Designing an antibody Fv against a bacterial DUF433 domain-containing protein

The target, a DUF433 domain-containing protein or one domain of it: MHNNKILYNGLKIERTDHPHIVRVSGVGGGEPIIMGTRIMVRTIIEQYQMGSSVEEILWDYPNLTSAQVHDALSYYHDHKAEMDAILAQATYEYWQPVILQLGTHHAKTVSQ

The starting Fv, numbered sequentially along each chain, with H: and L: distinguishing heavy- and light-chain residues from unprefixed target residues: VH: QVQLQESGPGLVKPSQTLSLTCTVSAYSSLRGVRDNWIRQHPGKGLEWIGYIRKYGYTNYNPSLKSRVTISRDTSKNQFSLKLSSVTAADTAVYYCARETFRKGFDSWGQGTTLTVSS VL: DIQMTQSPSSLSASVGDRVTITCRASQNVTNHLAWYQQKPGKVPKPLIYSATKLESGVPSRFSGSGSGTDFTLTISSLQPEDVATYFCHQDTSNSQTFGAGTKLELK

Modelled complex:
Amino acid sequence: MHNNKILYNGLKIERTDHPHIVRVSGVGGGEPIIMGTRIMVRTIIEQYQMGSSVEEILWDYPNLTSAQVHDALSYYHDHKAEMDAILAQATYEYWQPVILQLGTHHAKTVSQ
Amino acid sequence: QVQLQESGPGLVKPSQTLSLTCTVSAYSSLRGVRDNWIRQHPGKGLEWIGYIRKYGYTNYNPSLKSRVTISRDTSKNQFSLKLSSVTAADTAVYYCARETFRKGFDSWGQGTTLTVSS
Amino acid sequence: DIQMTQSPSSLSASVGDRVTITCRASQNVTNHLAWYQQKPGKVPKPLIYSATKLESGVPSRFSGSGSGTDFTLTISSLQPEDVATYFCHQDTSNSQTFGAGTKLELK
Repeated sequence: MHNNKILYNGLKIERTDHPHIVRVSGVGGGEPIIMGTRIMVRTIIEQYQMGSSVEEILWDYPNLTSAQVHDALSYYHDHKAEMDAILAQATYEYWQPVILQLGTHHAKTVSQ
Repeated sequence: QVQLQESGPGLVKPSQTLSLTCTVSAYSSLRGVRDNWIRQHPGKGLEWIGYIRKYGYTNYNPSLKSRVTISRDTSKNQFSLKLSSVTAADTAVYYCARETFRKGFDSWGQGTTLTVSS
Repeated sequence: DIQMTQSPSSLSASVGDRVTITCRASQNVTNHLAWYQQKPGKVPKPLIYSATKLESGVPSRFSGSGSGTDFTLTISSLQPEDVATYFCHQDTSNSQTFGAGTKLELK
């Protein structure tokens, strides 16, 4: 457990039913995050659904533990309706500006 | 195959900031990739400086961390190194190198020599 | 900071010889160790990842062994094209470190 007061600017930590998953208002818009980090559960789920293995995710986020990554995956399945809504909303907000700009340029970074 | 090319000045004065750019010449996914800066001092081995990943996450050599910034411009397929407060000890050949999950440093630039001299 | 001590610093061997190069980490790096070959005037080329796994296209005369702190690169029968500098590389969550290299020459 590192110095979470500095990491979260002293903001209140809201625990979830998963030991590694918390919410902090003002971090990731209040979305579920991995405790001791600013990494959203959504970020882990997006990579996993795109085909990344847990080993590859750990290589990409070397400060995470296997327990943290698996707890994020487990949280998704325990809170599927919440997480699917978060994933759907993030997709809409990301694509809406890109769709409005497609008449002028392609935005290849959006295609992930 | 992805190709990398370093660009920047060959000579920098002490106390200035070194700024190097690596251009990646072919489109490639940034998934499972770390883009690295590595240097080799005269007559010595390789020293890892740091990397940048997808979404801008960075990791730096602890001995250099206070002076290093690595950034990315995805619209130009470029990533850059800034090394502040250089001294003669920073004279080296600087490489950019792409590190791929389970393949290691499988793509390297040709290297660019930086000399720190008054 | 993890130091990688590589030995020998140089060696000469004849074609057909078995060559052994070692790398020792100052701390446990598990299997997060790789071996690289750098031929004169060329950029490094990966040989071994995860301590023991051969990269695609690398001749089977190359093998890696070890875990934790003590690692070995072996060339079972030296060929003329194997003249190069070989170095190890560790990758932990804290930092990455290269060995100083072993210069391999023909006798």

All structures and binding effects here are computed predictions, and experiments might show something different.

1. Where does a mutant with H:tyrosine 55 to proline and H:tyrosine 57 to isoleucine land relative to the starting design? Far above it, by prediction. Of the two tyrosines, both in CDR-H2, H:Tyr55 rests against Gln112 at the target's very end and H:Tyr57 hydrogen-bonds to Asn63. In the mutant the pose shifts, setting H:Pro55 against Met50, Gly51 and Ser52, and H:Ile57 against Gln47 and Met50. H:Arg34 gains a salt bridge to Asp60, H:Tyr51 a hydrogen bond to the same residue, and the H:Gly32 backbone one to Glu56, although some earlier contacts go. Compact, nonpolar side chains plausibly let the loop settle near Met50, but neither edit can take the credit alone. Both carry forward as the baseline.

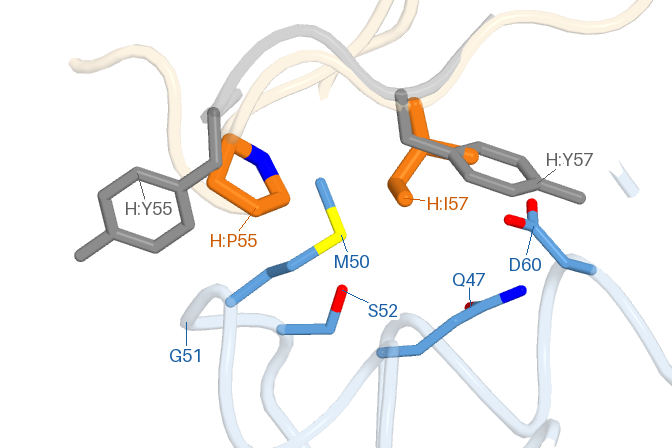
H:tyrosine 55 to proline and H:tyrosine 57 to isoleucine near Gln47, Met50, Gly51 and Ser52, with the old binder laid onto the new pose, old side chains gray, new ones orange and target residues blue. Only one of the repeated predictions is pictured each time, with dashes for its possible hydrogen bonds; the text counts only contacts that most of the models share.

2. How would binding shift if the binder took on H:proline 55 to serine and L:aspartate 91 to valine? It is predicted to weaken greatly. In the baseline, H:Pro55 lies against Met50, Gly51 and Ser52, while L:Asp91 in CDR-L3 only grazes Trp59 and Pro62. The mutant cannot be placed reliably on the target, so we have no new contacts to read and cannot divide the blame between the edits.

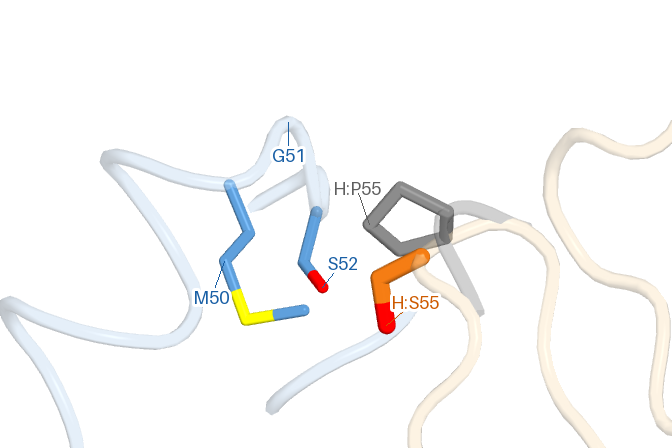
H:proline 55 to serine near Met50, Gly51 and Ser52, with the mutant laid onto the earlier pose.

3. Does H:proline 55 to threonine help or hurt? It hurts badly in the prediction. Threonine keeps proline's contact with Met50 and adds packing and a hydrogen bond to Gln47, but leaves Gly51 and Ser52. The pose moves, costing H:Tyr51 its hydrogen bond to Asp60 and H:Arg53 its bonds to Gln47 and Ser52. Proline's ring restricts the backbone, so it may hold the loop in a shape that serves its neighbors. We keep proline.

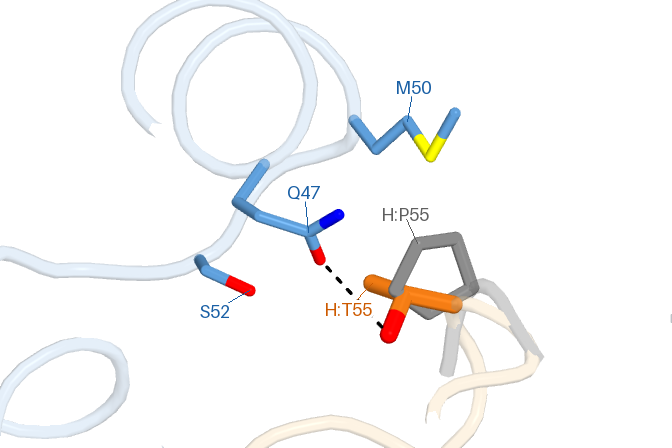
H:proline 55 to threonine near Gln47, Met50 and Ser52, with the old binder laid onto the new pose.

4. Is binding preserved with H:arginine 34 to glutamine and H:glutamate 99 to methionine? No, predicted binding is sharply reduced. H:Arg34 in CDR-H1 and H:Glu99 in CDR-H3 both press against Trp59, and the arginine also hydrogen-bonds to that residue's backbone and forms a salt bridge with Asp60. No dependable pose emerges for the mutant. Disturbing the surroundings of Trp59 is a reasonable explanation, though either edit, or both, could be responsible.

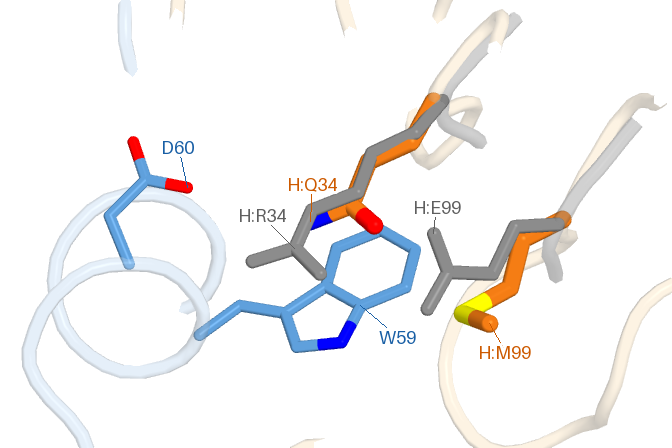
H:arginine 34 to glutamine and H:glutamate 99 to methionine beside Trp59 and Asp60.

5. Where does H:arginine 31 to glutamine land relative to the baseline? It is computed to fall below it. This CDR-H1 arginine hydrogen-bonds to the Gly51 backbone and makes a salt bridge with Glu56, whereas the shorter, neutral glutamine hardly reaches Glu56. H:Lys54 picks up a salt bridge to that glutamate, apparently without making up the loss. Arginine's reach and hydrogen-bonding ability seem useful here, and it stays.

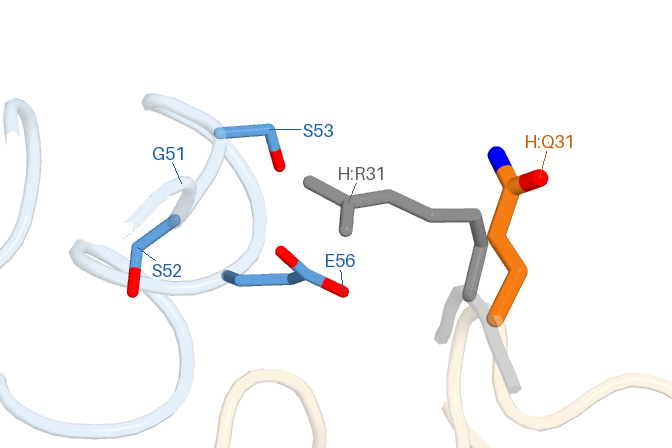
H:arginine 31 to glutamine near Gly51, Ser52, Ser53 and Glu56.

6. How would binding shift with H:arginine 53 to lysine? It is expected to weaken a great deal. From CDR-H2, the arginine hydrogen-bonds to Gln47 and Ser52 and forms salt bridges with Glu56 and Asp60. Lysine engages only Asp60, through packing, a salt bridge and a bond to its backbone. In the shifted pose, CDR-H3 gains contacts with Glu55 and Glu56, but H:Arg31 loses Gly51 and Glu56, and H:Gly32 loses its bond to Glu56. Keeping the charge evidently does not keep the network.

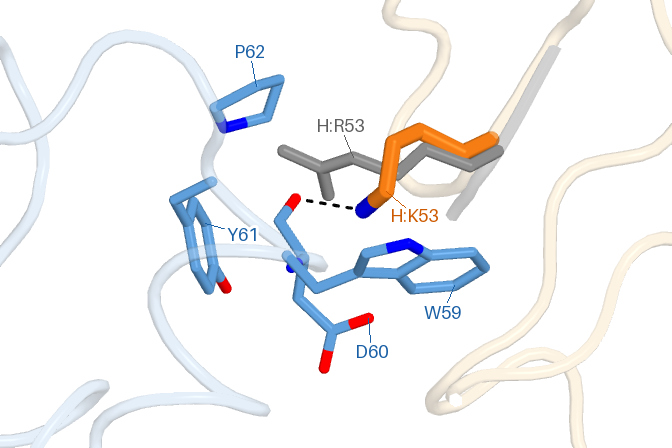
H:arginine 53 to lysine near Trp59, Asp60, Tyr61 and Pro62, with the old binder laid onto the new pose.

7. Does H:arginine 53 to asparagine help or hurt? It helps, according to the prediction. Arginine's network gives way to a hydrogen bond from asparagine to the Asp60 backbone, and the pose shifts. H:Arg31 gains a bond to the Met50 backbone and H:Pro55 now meets Asp60 and Tyr61, while the links that H:Gly32, H:Arg34 and H:Tyr51 gained in the first mutant disappear. Lysine reaches the Asp60 backbone too, so that bond alone cannot explain the gain. Perhaps the smaller side chain lets its neighbors sit better. Asparagine joins the baseline.

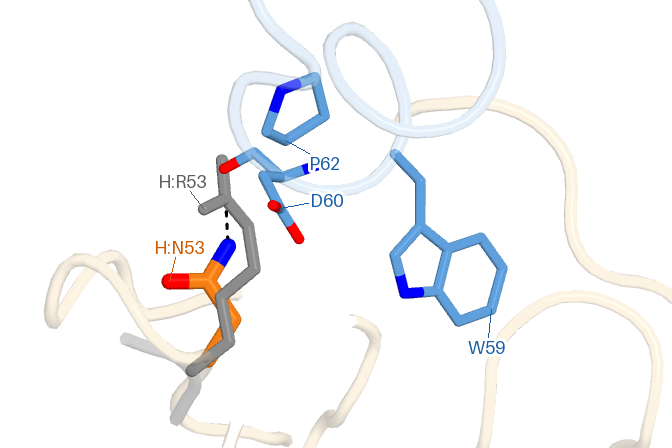
H:arginine 53 to asparagine near Trp59, Asp60 and Pro62, with the old binder laid onto the new pose.

8. Is binding preserved with L:asparagine 94 to lysine? Yes, predicted binding is essentially preserved. The asparagine, in CDR-L3, only brushes Asn63, and lysine finds no lasting partner. H:Arg31 loses its bond to the Met50 backbone at little apparent cost. This position looks peripheral, and the edit is not kept.

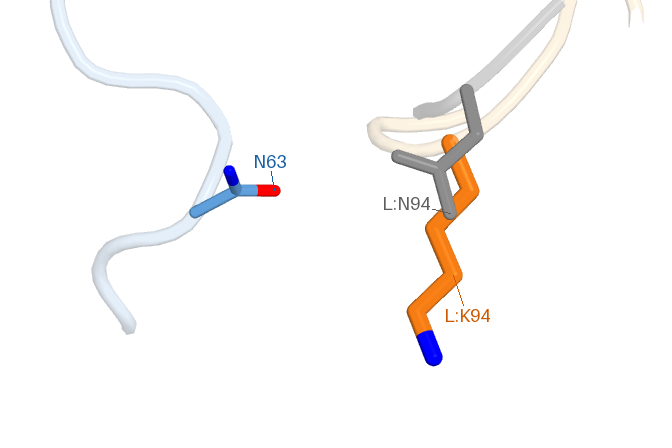
L:asparagine 94 to lysine near Asn63.

9. Where does H:valine 33 to arginine land relative to the baseline? Far below it, in the prediction. H:Val33 in CDR-H1 has only a glancing contact with Trp59, yet the mutant yields no trustworthy pose. Lost contacts do not explain so large a drop. A long, charged side chain may distort the loop that presents H:Arg31 and H:Arg34.

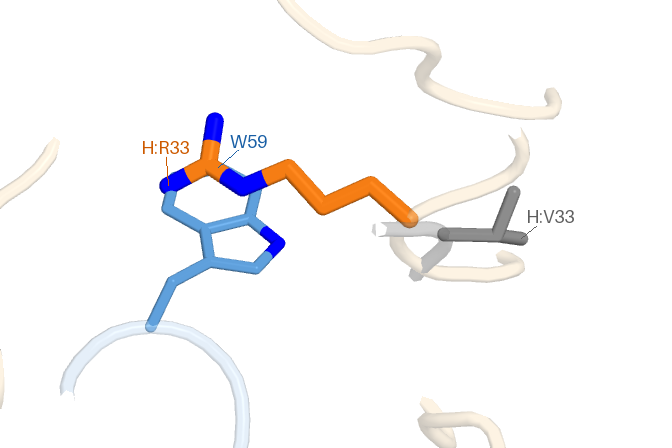
H:valine 33 to arginine near Trp59, with the mutant laid onto the earlier pose.

10. How would binding shift if the binder took on H:phenylalanine 101 to methionine? It is expected to stay about the same. Either side chain at this CDR-H3 position lies across Glu55, Glu56 and Trp59, while H:Arg31 trades its bond to the Met50 backbone for packing against Glu56. Nonpolar bulk seems sufficient here, with or without an aromatic ring. The baseline retains phenylalanine.

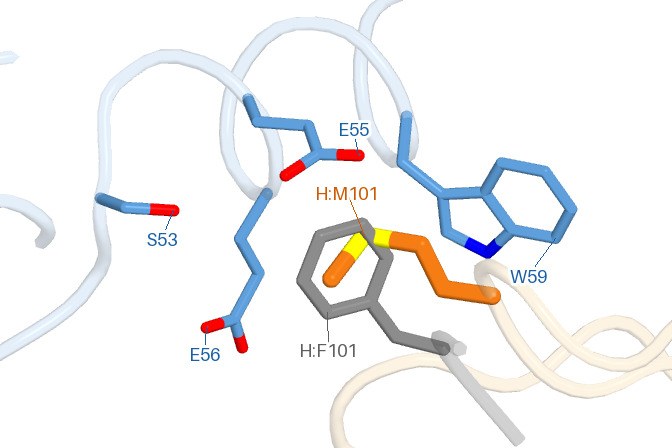
H:phenylalanine 101 to methionine near Ser53, Glu55, Glu56 and Trp59.

11. Does H:glycine 32 to histidine help or hurt? The prediction is that it helps. Lacking a side chain, this CDR-H1 glycine merely skims Glu56, Trp59 and Asp60. Histidine packs against all of them and hydrogen-bonds to Ser52 and Asp60. Next door, H:Arg31 exchanges its Gly51 bond and Glu56 salt bridge for hydrogen bonds to Gln47 and Ser52, and H:Pro55 comes away from Asp60. A ring with polar nitrogens plausibly suits this spot because it both fills space and satisfies nearby polar groups. Histidine enters the baseline.

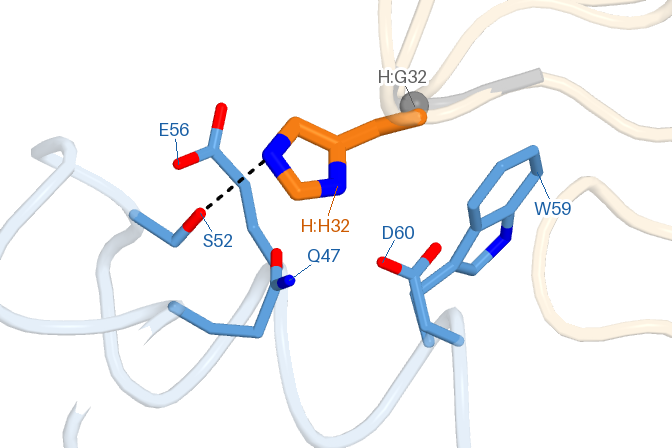
H:glycine 32 to histidine among Gln47, Ser52, Glu56, Trp59 and Asp60.

12. Is binding preserved with H:arginine 34 to isoleucine? No, modelled binding is greatly reduced. Isoleucine still touches Trp59, but its hydrocarbon side chain cannot make arginine's hydrogen bond to the Trp59 backbone, and H:Pro55's fellow interface residue H:His32 stops packing against the tryptophan. With the arginine changed on its own, we can infer that nonpolar contact is not enough here. Its backbone bond, its support of the histidine, or both probably matter.

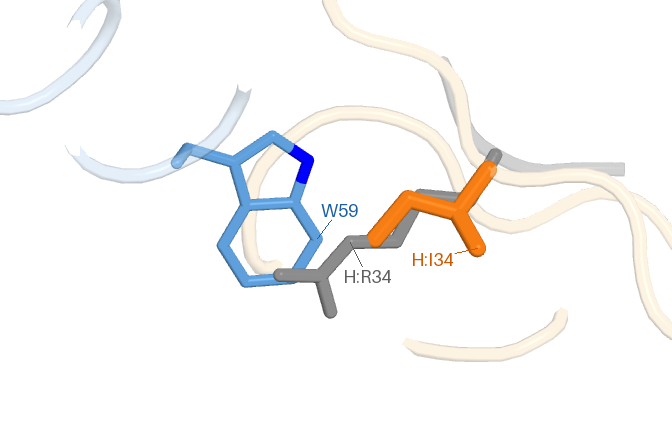
H:arginine 34 to isoleucine beside Trp59.

13. Where does H:threonine 100 to glycine land relative to the baseline? On par, as computed. Both residues make only marginal contact with Trp59 from CDR-H3, and H:Pro55 regains its packing against Asp60 without clear benefit. The threonine side chain appears to contribute little, but removing it gains nothing, so it stays.

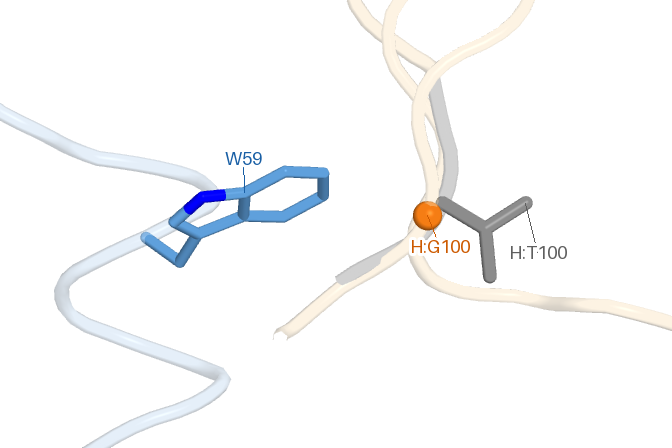
H:threonine 100 to glycine near Trp59.

14. How would binding shift with H:aspartate 106 to asparagine? No real shift is predicted. Neither residue at this CDR-H3 position keeps in contact with the target, which probably explains why removing the negative charge matters so little. The baseline is unchanged.

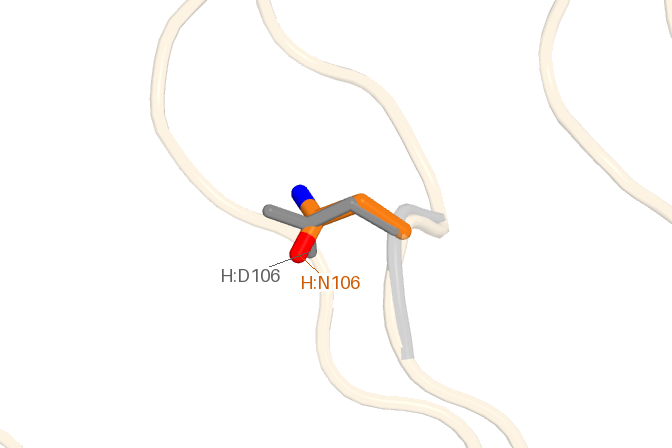
H:aspartate 106 to asparagine, with no target residue close enough to draw.

15. Does L:glutamine 96 to tyrosine help or hurt? Neither, by prediction. The glutamine in CDR-L3 has no persistent contact with the target, and the larger tyrosine makes none either. An aromatic ring presumably offers little without a surface to meet, and we leave this edit behind.

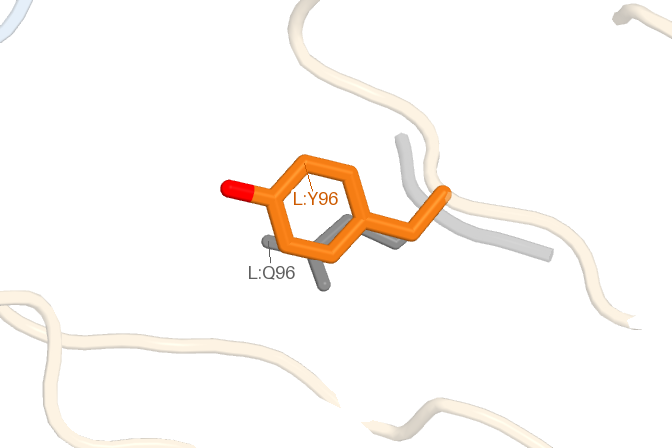
L:glutamine 96 to tyrosine, with no target residue near enough to show.

16. Is binding preserved with L:asparagine 94 to threonine? Yes, it is expected to be essentially intact. The faint contact with Asn63 goes, and threonine forms nothing steady in its place. Together with the lysine result, this suggests a tolerant position at the edge of the interface. Asparagine remains.

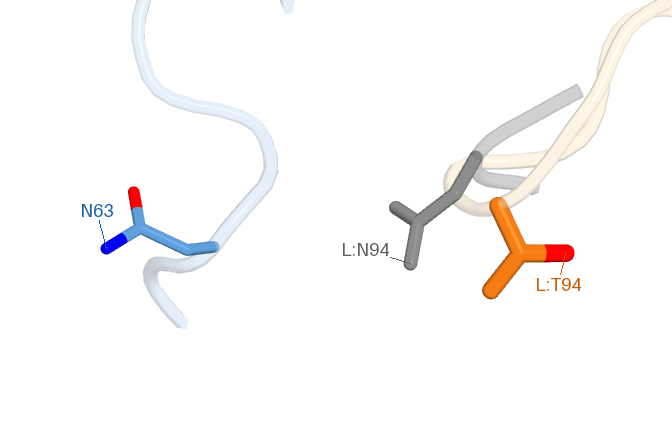
L:asparagine 94 to threonine near Asn63.

17. Where does H:proline 55 to isoleucine land relative to the baseline? It is predicted to land below it. Proline now rests against Tyr61, and isoleucine does the same, so the contacts do not explain the drop. As with threonine, the cost may lie in giving up proline's restraint on the backbone, which a nonpolar side chain alone would not replace.

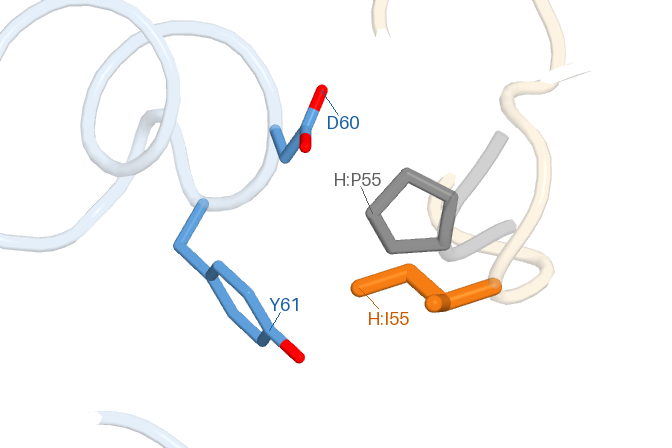
H:proline 55 to isoleucine near Asp60 and Tyr61.

18. How would binding shift if the binder took on H:arginine 31 to tyrosine and H:asparagine 53 to valine? It is predicted to weaken severely. The arginine hydrogen-bonds to Gln47, Ser52 and the Met50 backbone, whereas tyrosine only brushes Gln47, Met50 and Asp60. Valine replaces asparagine's bond to the Asp60 backbone with packing against Asp60 and Pro62. The H:His32 backbone gains bonds to Trp59 and Asp60, and H:Tyr51 meets Pro62, but the histidine's packing on Trp59 is lost. The missing side-chain hydrogen bonds may outweigh these gains, though we cannot separate the edits. Neither is kept.

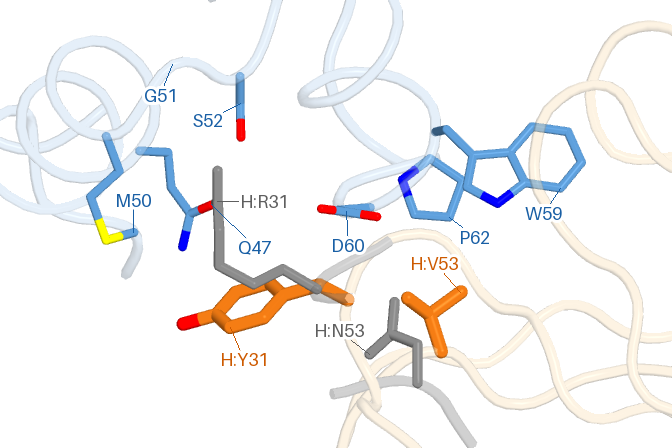
H:arginine 31 to tyrosine and H:asparagine 53 to valine near Gln47, Met50, Ser52, Trp59, Asp60 and Pro62.

The best design is mutant 11, which combines H:glycine 32 to histidine, H:arginine 53 to asparagine, H:tyrosine 55 to proline and H:tyrosine 57 to isoleucine. It is predicted to be far better than the start, and its interface is modelled with confidence.

Its sequence: VH: QVQLQESGPGLVKPSQTLSLTCTVSAYSSLRHVRDNWIRQHPGKGLEWIGYINKPGITNYNPSLKSRVTISRDTSKNQFSLKLSSVTAADTAVYYCARETFRKGFDSWGQGTTLTVSS VL: DIQMTQSPSSLSASVGDRVTITCRASQNVTNHLAWYQQKPGKVPKPLIYSATKLESGVPSRFSGSGSGTDFTLTISSLQPEDVATYFCHQDTSNSQTFGAGTKLELK

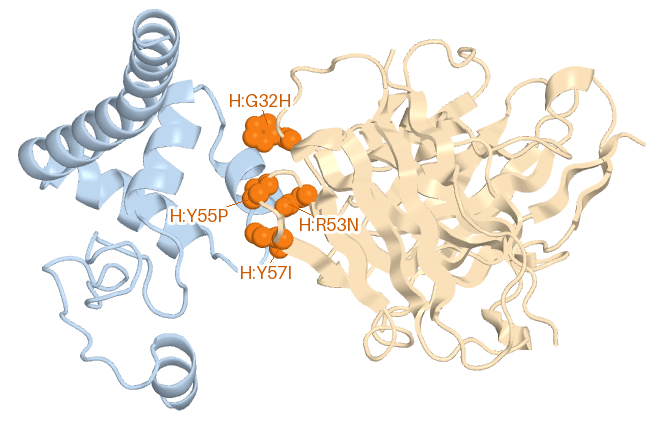
The whole final complex, with the target pale blue, the binder pale orange and the side chains that differ from the start as orange spheres.

What, then, does this target want from a binder? The predictions favor a heavy-chain interface centered on Trp59 and Asp60. In CDR-H1, they favor long hydrogen-bond donors at H:Arg31, reaching Gln47, Met50 and Ser52, and at H:Arg34, holding the Trp59 backbone. Between them, the polar ring of H:His32 both packs and hydrogen-bonds. In CDR-H2, they favor the small, polar H:Asn53 at the Asp60 backbone, with rigid H:Pro55 and nonpolar H:Ile57 against Tyr61, although the isoleucine is never tested alone. In CDR-H3, H:Glu99 and H:Phe101 complete the packing around Trp59, and methionine serves about as well as phenylalanine.

The predictions argue against replacing H:Arg31, H:Arg34 or H:Pro55, and against putting arginine in place of H:Val33. They also caution against choosing by charge alone: despite the acidic target residues nearby, neutral H:Asn53 does better than arginine, and lysine does far worse. The edits tried at H:Thr100, H:Asp106, L:Asn94 and L:Gln96, which have little or no contact with the target, leave predicted binding about where it is. The gains come from CDR-H1 and CDR-H2 side chains that fit the target's surface from Gln47 to Tyr61.